Reading a helical minibinder against a putative tRNA methyltransferase, one replacement at a time

Target, a putative tRNA (cytidine(34)-2'-O)-methyltransferase from Eubacteriales, possibly one domain of it: MINIVLHEPEIPYNTGNIGRTCVITGSRLHLIRPYGFFLNDKMIKRAGLDYWSKLDVKEHDNVEAFYSFVLEDCSESLQSHSEEENSEENHSEENHSEKNRPRIFYATTKAKQKYTDVTYHDGDYIMFGRESAGIPEEILVQHPEDCIRIPMLPEERSLNLSNSAAIILYEALRQMDFLNLESQGDLHRLSW

Starting design, a 63-residue minibinder: GELEKLAEVMKEFRDFAERTSSFDDLVMEFFKGLTKLQGLPEEIIEQFYDQVEEVVKAWKARQ

In silico complex, binder last:
Amino acid sequence: MINIVLHEPEIPYNTGNIGRTCVITGSRLHLIRPYGFFLNDKMIKRAGLDYWSKLDVKEHDNVEAFYSFVLEDCSESLQSHSEEENSEENHSEENHSEKNRPRIFYATTKAKQKYTDVTYHDGDYIMFGRESAGIPEEILVQHPEDCIRIPMLPEERSLNLSNSAAIILYEALRQMDFLNLESQGDLHRLSW
Amino acid sequence: GELEKLAEVMKEFRDFAERTSSFDDLVMEFFKGLTKLQGLPEEIIEQFYDQVEEVVKAWKARQ
Repeated sequence: MINIVLHEPEIPYNTGNIGRTCVITGSRLHLIRPYGFFLNDKMIKRAGLDYWSKLDVKEHDNVEAFYSFVLEDCSESLQSHSEEENSEENHSEENHSEKNRPRIFYATTKAKQKYTDVTYHDGDYIMFGRESAGIPEEILVQHPEDCIRIPMLPEERSLNLSNSAAIILYEALRQMDFLNLESQGDLHRLSW
Repeated sequence: GELEKLAEVMKEFRDFAERTSSFDDLVMEFFKGLTKLQGLPEEIIEQFYDQVEEVVKAWKARQ
């Protein structure tokens, strides 16, 4: 499972489209406040648009709350793994939590490496920034090896946020051989 | 004005709801409408939600 993280998203349509992508791929969506729009979960549910019932979505008050969530989620995963391992196959426990911690990647045109230059693992996070400004540089400078970019011509325009999320997510999925996603189909009326 | 913008967005949403049988596409049309209403007062956004609720109820009853 991959985690898509939207830092202070500004355009509802992009968030909705990324949410749909997350449902289709079995990915989890994280939204870090403040948002550039009124997204009222109670009002969405009341309107009967509880599309989120299929979506695993987490909302965080700020980036610090998000980081705290990541640490807690990592600890719970490691605890479950330890409880399942009654066999005596592995004894290097002191380094497991740090070696097996999910990575947080930061999507930015400012990165020194391509989104294809890193290795993605189950449980990793990919953060995207505001449509107007991207991810704050104060965050980026803390994680120079984890910043990634989509190659593009030297143009003034950047990719739409939802397109960028889909491109990077599907590279991560490709590296994991698309997990359990359906990879073959048939014609509706005729046969191949 | 603001109410005219809401009416325009709601006309588009209602028209789309009449043409679609896809719940996922109806949800995307909602987000499209919400995007068009960005920056308007919260009262207008709440009226949007109220009118959408009415359309979605009718849409679900037809499915």

Every structure here, and every effect on binding, is computed by a structure prediction model that scores the interface; nothing has been measured.

The site on the target combines two helical stretches, running roughly from Pro12 to Arg20 and from Met43 to Lys54, with nearby loops that include Phe37, Phe38 and Leu49. It offers greasy and aromatic surface dotted with charge: Arg20, Arg46 and Lys54 are positive, Asp50 negative. The binder meets it with its second and third helices and the loop between them. In the starting model, binder Phe31 sits among target Pro12, Tyr13, Gly16, Leu39 and Trp52, while binder Phe30 rests against Ile44 and Leu49. Each design below is compared with the template, meaning the best design so far.

1. What do Asp25Gln + Met28Tyr do on the binder's second helix? Prediction: the pair underperforms the template in silico, so the starting design stays. Asp25 had formed a salt bridge with target Arg20, and Gln25 makes no steady contact. Met28 had packed on target Tyr13, Gly16 and Asn17; Tyr28 reaches Asn17 and Arg20 instead. Losing a charge that pairs with Arg20 may contribute, but the two effects cannot be separated here.

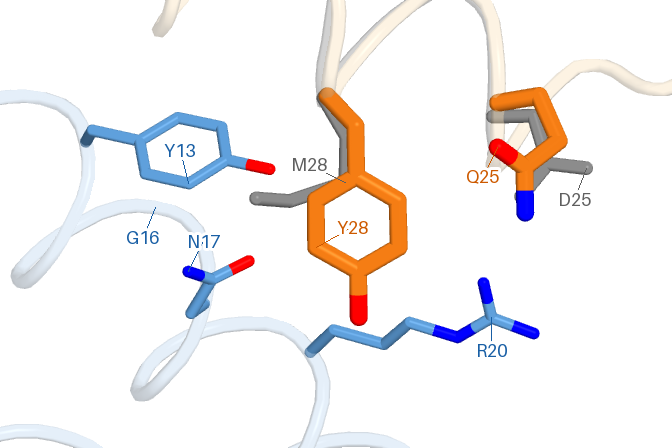
Asp25Gln + Met28Tyr near target Tyr13, Gly16, Asn17 and Arg20, with the old side chains in gray, the new ones in orange and the target's residues in blue. Here and below, any dashes link polar atoms that lie close in one sampled model; the discussion ignores those that don't recur across predictions.

2. Can the second helix take Val27Tyr + Gly33Ala? Prediction: this design comes out ahead, and both replacements enter the template. Val27 had touched target Leu49 and Tyr51. Tyr27 keeps Tyr51 and adds Gly16 and Trp52, while position 33 has no steady target contact before or after. A larger aromatic ring plausibly suits this aromatic patch, although the gain belongs to the pair.

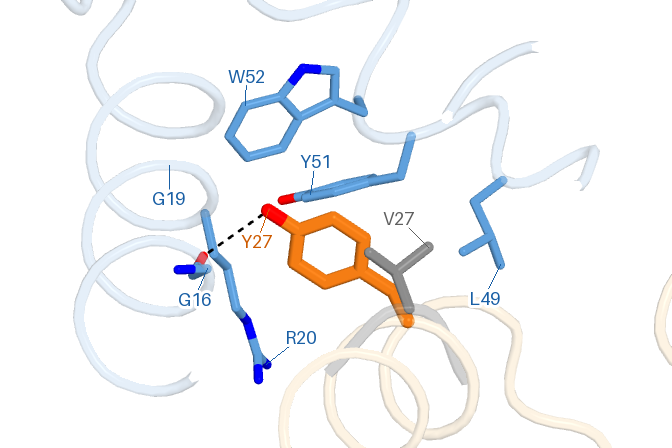
Val27Tyr beside target Gly16, Leu49, Tyr51 and Trp52.

3. What follows from Ala33Gly + Leu40Gln + Glu46Ile, which restores the original glycine, alters the loop and changes the third helix? Prediction: predicted affinity rises, and the template now carries all three. Positions 33 and 40 make no steady target contact in either version. At position 46, Glu had only a marginal contact with target Arg46, whereas Ile packs on Met43. Greasy against greasy is a reasonable inference for part of the gain, but the trio is not separated. Binder Glu53 also gains a salt bridge with target Arg46.

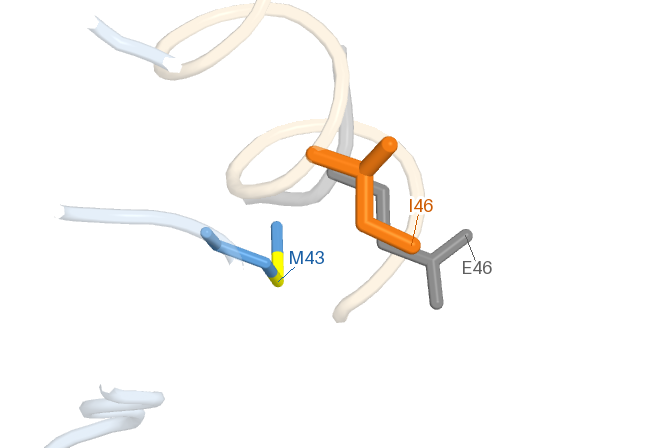
Glu46Ile facing target Met43.

4. How does the template respond to Lys32Arg + Lys60Trp? Prediction: it falls far behind, and neither replacement is kept. Lys32 had packed on target Tyr13. Lys60, on the third helix, had hydrogen-bonded to the backbone of Gly48 and formed a salt bridge with target Asp50. The model is not sure where the new design sits, so its contacts cannot be read. Trp60 cannot supply the positive charge, a likely cost, though the pair was tested together.

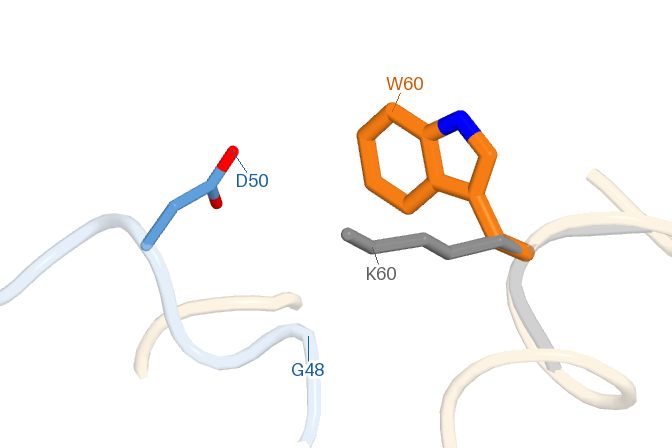
Lys60Trp laid onto the earlier pose, near target Gly48 and Asp50.

5. What if two earlier changes are reversed, with Tyr27Val + Ile46Glu? Prediction: the design underperforms in silico, and the template keeps Tyr27 and Ile46. Tyr27 had packed on target Gly16, Tyr51 and Trp52 and hydrogen-bonded to the backbone of Gly16; Val27 returns to Leu49 and Tyr51. Glu46 makes only a faint contact with Met43, where Ile46 had packed. Losing an aromatic ring and a greasy side chain fits the drop, without showing which matters more.

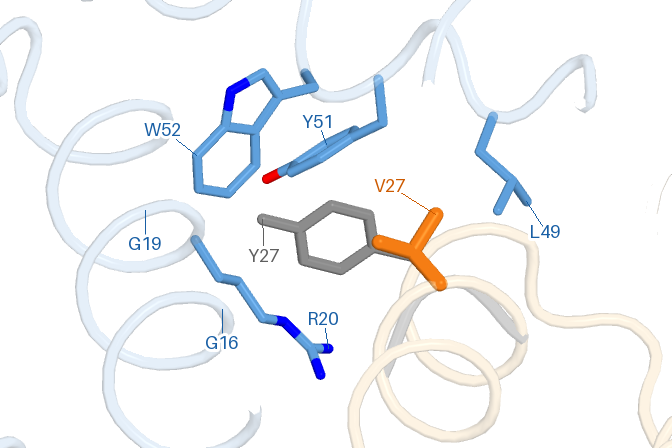
Tyr27Val beside target Gly16, Leu49, Tyr51 and Trp52.

6. Do two conservative changes, Phe30Leu + Ile45Leu, pass unnoticed? Prediction: no, predicted affinity falls steeply, and the template is unchanged. Phe30 had packed on target Ile44 and Leu49, and Ile45 on Phe38. With no reliable placement for the new design, its contacts stay unknown. Leu30 is greasy but lacks the aromatic ring, which may matter, although Ile45Leu could share the blame.

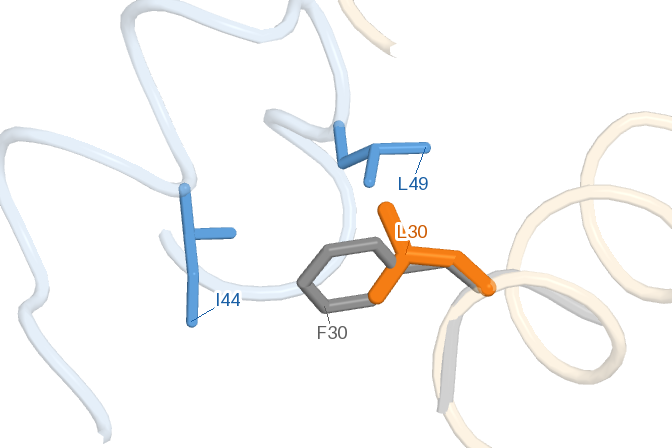
Phe30Leu laid onto the earlier pose, near target Ile44 and Leu49.

7. What does Tyr49Phe, on the third helix, reveal by removing a single hydroxyl? Prediction: the design comes out far behind, and Tyr49 stays. Tyr49 had packed on target Phe38, Met43 and Ile44. Phe could in principle offer similar packing, so the listed contacts do not explain so large a drop. Since the replacement stands alone, the hydroxyl is the natural suspect, but the modelled pose is too uncertain to show how it helps.

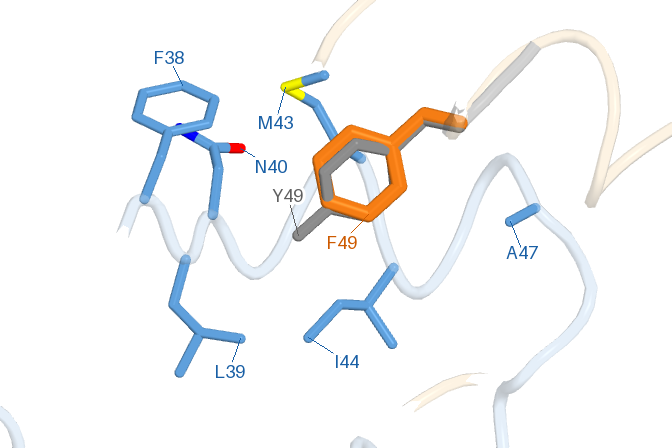
Tyr49Phe laid onto the earlier pose, near target Phe38, Met43 and Ile44.

8. How does the third helix fare with Tyr49Leu + Lys60Glu? Prediction: it underperforms by a wide margin, and the template stands. Leu49 lacks both the ring and the hydroxyl of the tyrosine that had met Phe38, Met43 and Ile44. Glu60 replaces a lysine paired with target Asp50, so like charges would probably repel if it stayed nearby. Either change could be harmful; no dependable pose emerges to separate them.

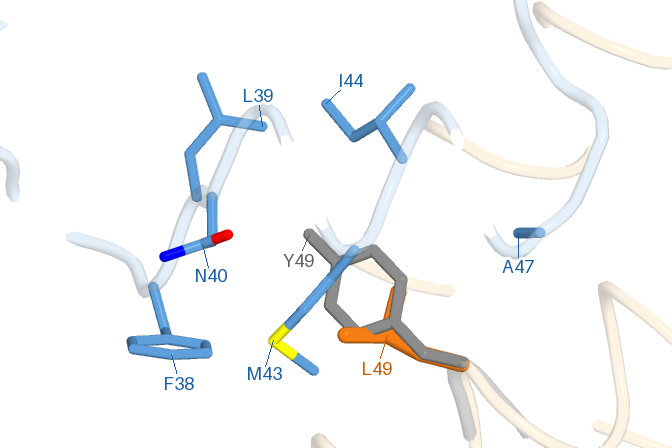
Tyr49Leu laid onto the earlier pose, near target Phe38, Met43 and Ile44.

9. Would a bigger aromatic serve at position 30, as in Phe30Trp? Prediction: this design falls far behind the template, which keeps Phe30. The phenylalanine had packed on target Ile44 and Leu49. Trp is also aromatic, so its extra bulk may be the trouble. That remains an inference, because the model gives no trustworthy position for the new side chain.

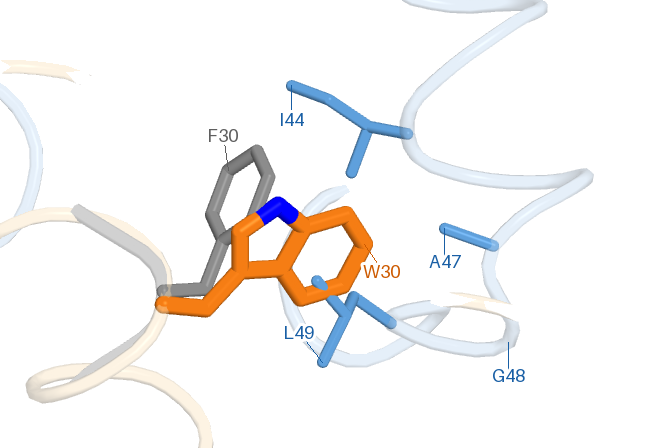
Phe30Trp laid onto the earlier pose, near target Ile44, Ala47, Gly48 and Leu49.

10. What happens with Phe30Leu + Phe31Tyr + Glu42Met? Prediction: predicted affinity drops sharply, and none of the three is carried forward. Phe30 had covered target Ile44 and Leu49, Phe31 had sat among Pro12, Tyr13, Gly16, Leu39 and Trp52, and Glu42 had packed on Phe38. Tyr31 would bring a polar hydroxyl into largely greasy surroundings, a possible penalty. With three changes and an unsettled pose, no single one can be held responsible.

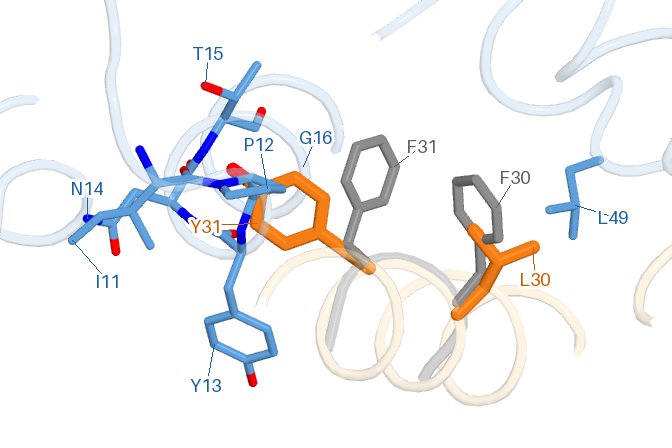
Phe31Tyr + Phe30Leu laid onto the earlier pose, near target Pro12, Tyr13, Gly16 and Leu49.

11. Can Phe30Tyr + Asp50Ser be accommodated? Prediction: the design comes out far behind, so the template remains. Phe30 had packed on target Ile44 and Leu49, and binder Asp50 had formed a salt bridge with target Arg46. Tyr30 adds a polar group at a greasy contact, and Ser50 gives up the negative charge. Both are plausible costs, but the pair is not resolved and the new pose is not confidently modelled.

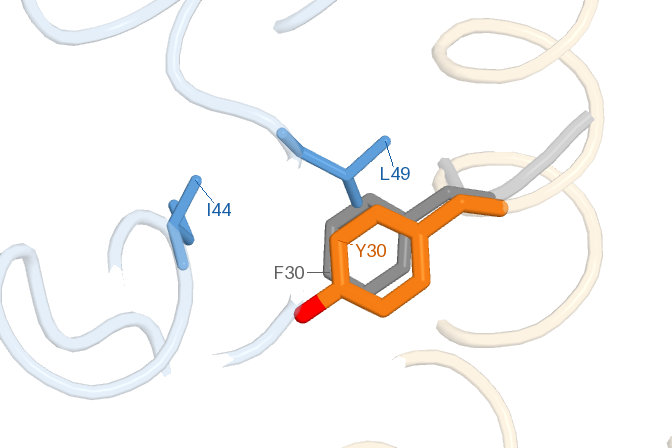
Phe30Tyr laid onto the earlier pose, near target Ile44 and Leu49.

12. How much do two acids matter, judging by Asp24Asn + Glu53Lys? Prediction: the design underperforms the template in silico, and both acids stay. Asp24 had paired with target Arg20 and packed on Tyr51; Asn24 still touches Arg20 but without the salt bridge. Glu53 had paired with target Arg46 and packed on Ala47; Lys53 keeps only Ala47. Removing negative charge near two arginines is a sensible reason for the fall, shared between the replacements.

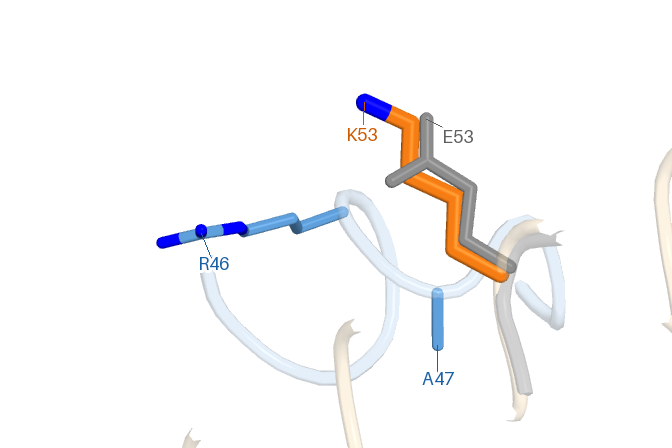
Glu53Lys near target Arg46 and Ala47.

13. Does a more polar trio, Met28Glu + Leu34Asn + Asp50Asn, shift the balance? Prediction: it comes out level with the template, which is retained. Glu28 gives up Gly16 and Asn17 but hydrogen-bonds to target Tyr13. Asn34 still packs on Pro12, as Leu34 did. Asn50 swaps a salt bridge with target Arg46 for a hydrogen bond. Small gains and losses elsewhere may cancel, though the contacts do not prove it.

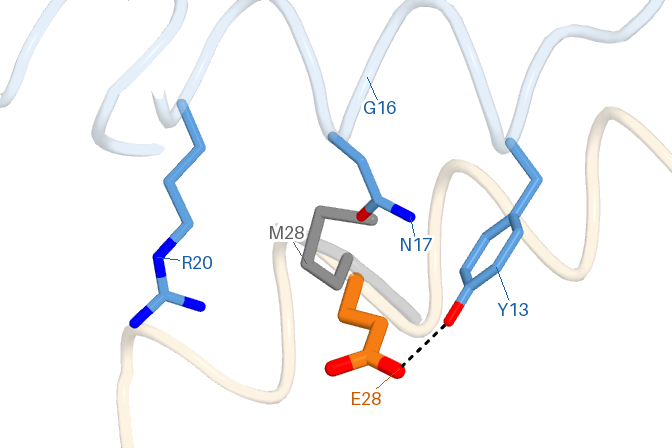
Met28Glu near target Tyr13, Gly16, Asn17 and Arg20.

14. What do Phe23Asp + Met28Tyr bring to the second helix? Prediction: the design outperforms the template in silico, and both replacements are adopted. The contacts do not explain this. Phe23 had packed on target Leu49 and Tyr51, while Asp23 lies close to target Asp50, a like charge. Tyr28 trades Tyr13 and Gly16 for Arg20 while keeping Asn17, and binder Ile46 loses Met43.

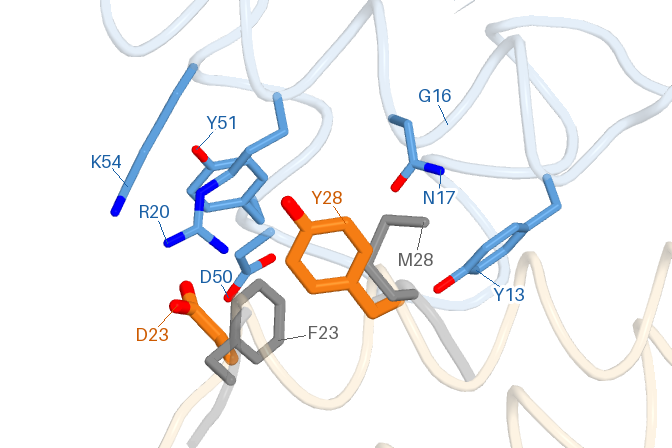
Phe23Asp + Met28Tyr near target Tyr13, Asn17, Arg20, Asp50, Tyr51 and Lys54.

15. With Asp23 in place, what does Tyr28Met do? Prediction: predicted affinity rises again, and Met28 returns to the template. Tyr28 had packed on target Asn17 and Arg20; Met28 keeps both and regains Tyr13 and Gly16. Asp23 now forms a salt bridge with target Lys54 and packs on Tyr51, no longer crowding Asp50. The flexible, greasy Met probably fits here better than Tyr.

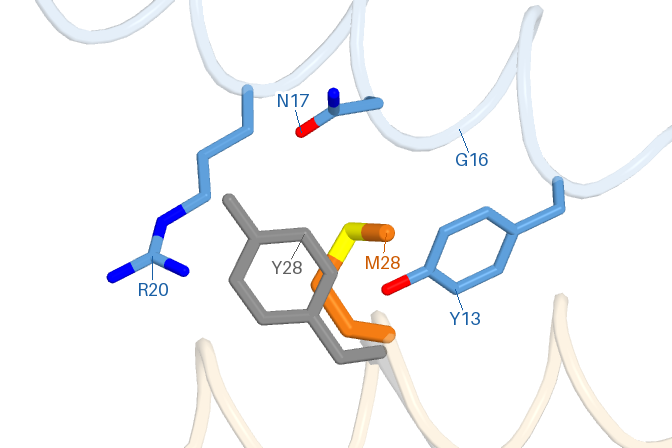
Tyr28Met near target Tyr13, Gly16, Asn17 and Arg20.

This last design is the best overall, far ahead of the starting design in the prediction. It differs from the start by Phe23Asp, Val27Tyr, Leu40Gln and Glu46Ile.

Final design: GELEKLAEVMKEFRDFAERTSSDDDLYMEFFKGLTKLQGQPEEIIIQFYDQVEEVVKAWKARQ

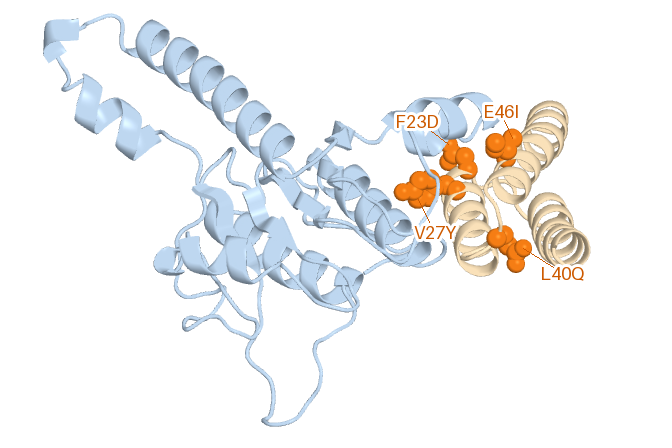
The whole final complex, with the target in pale blue, the binder in pale orange and the side chains that differ from the start as orange spheres.

What does this target want from a binder? The predictions favor an aromatic and greasy core with charges placed around it. Phe30 should stay: Trp alone is strongly disfavored, and Leu and Tyr fare badly in combinations. Phe31 fills the pocket around Pro12, Tyr13 and Trp52, though its own replacement was never isolated. Tyr49 needs its hydroxyl as well as its ring, since Phe alone brings a large predicted loss.

At position 27, Tyr looks better than Val, but always alongside other changes. Met28 beats Tyr when tested alone in the final setting, while Glu was tolerated within a neutral trio. Ile46 is less certain: its contact with Met43 is absent from the final interface.

Charge should complement the target. Asp23 is favored, as the final design differs from an earlier template only there, and it pairs with Lys54. Asp24 pairs with Arg20, Glu53 lies against Arg46, and Lys60 pairs with target Asp50. Swapping these last three for neutral or opposite charges coincided with losses, though never in isolation. The safest reading is to avoid resizing Phe30, stripping the hydroxyl from Tyr49, or setting like charges against each other.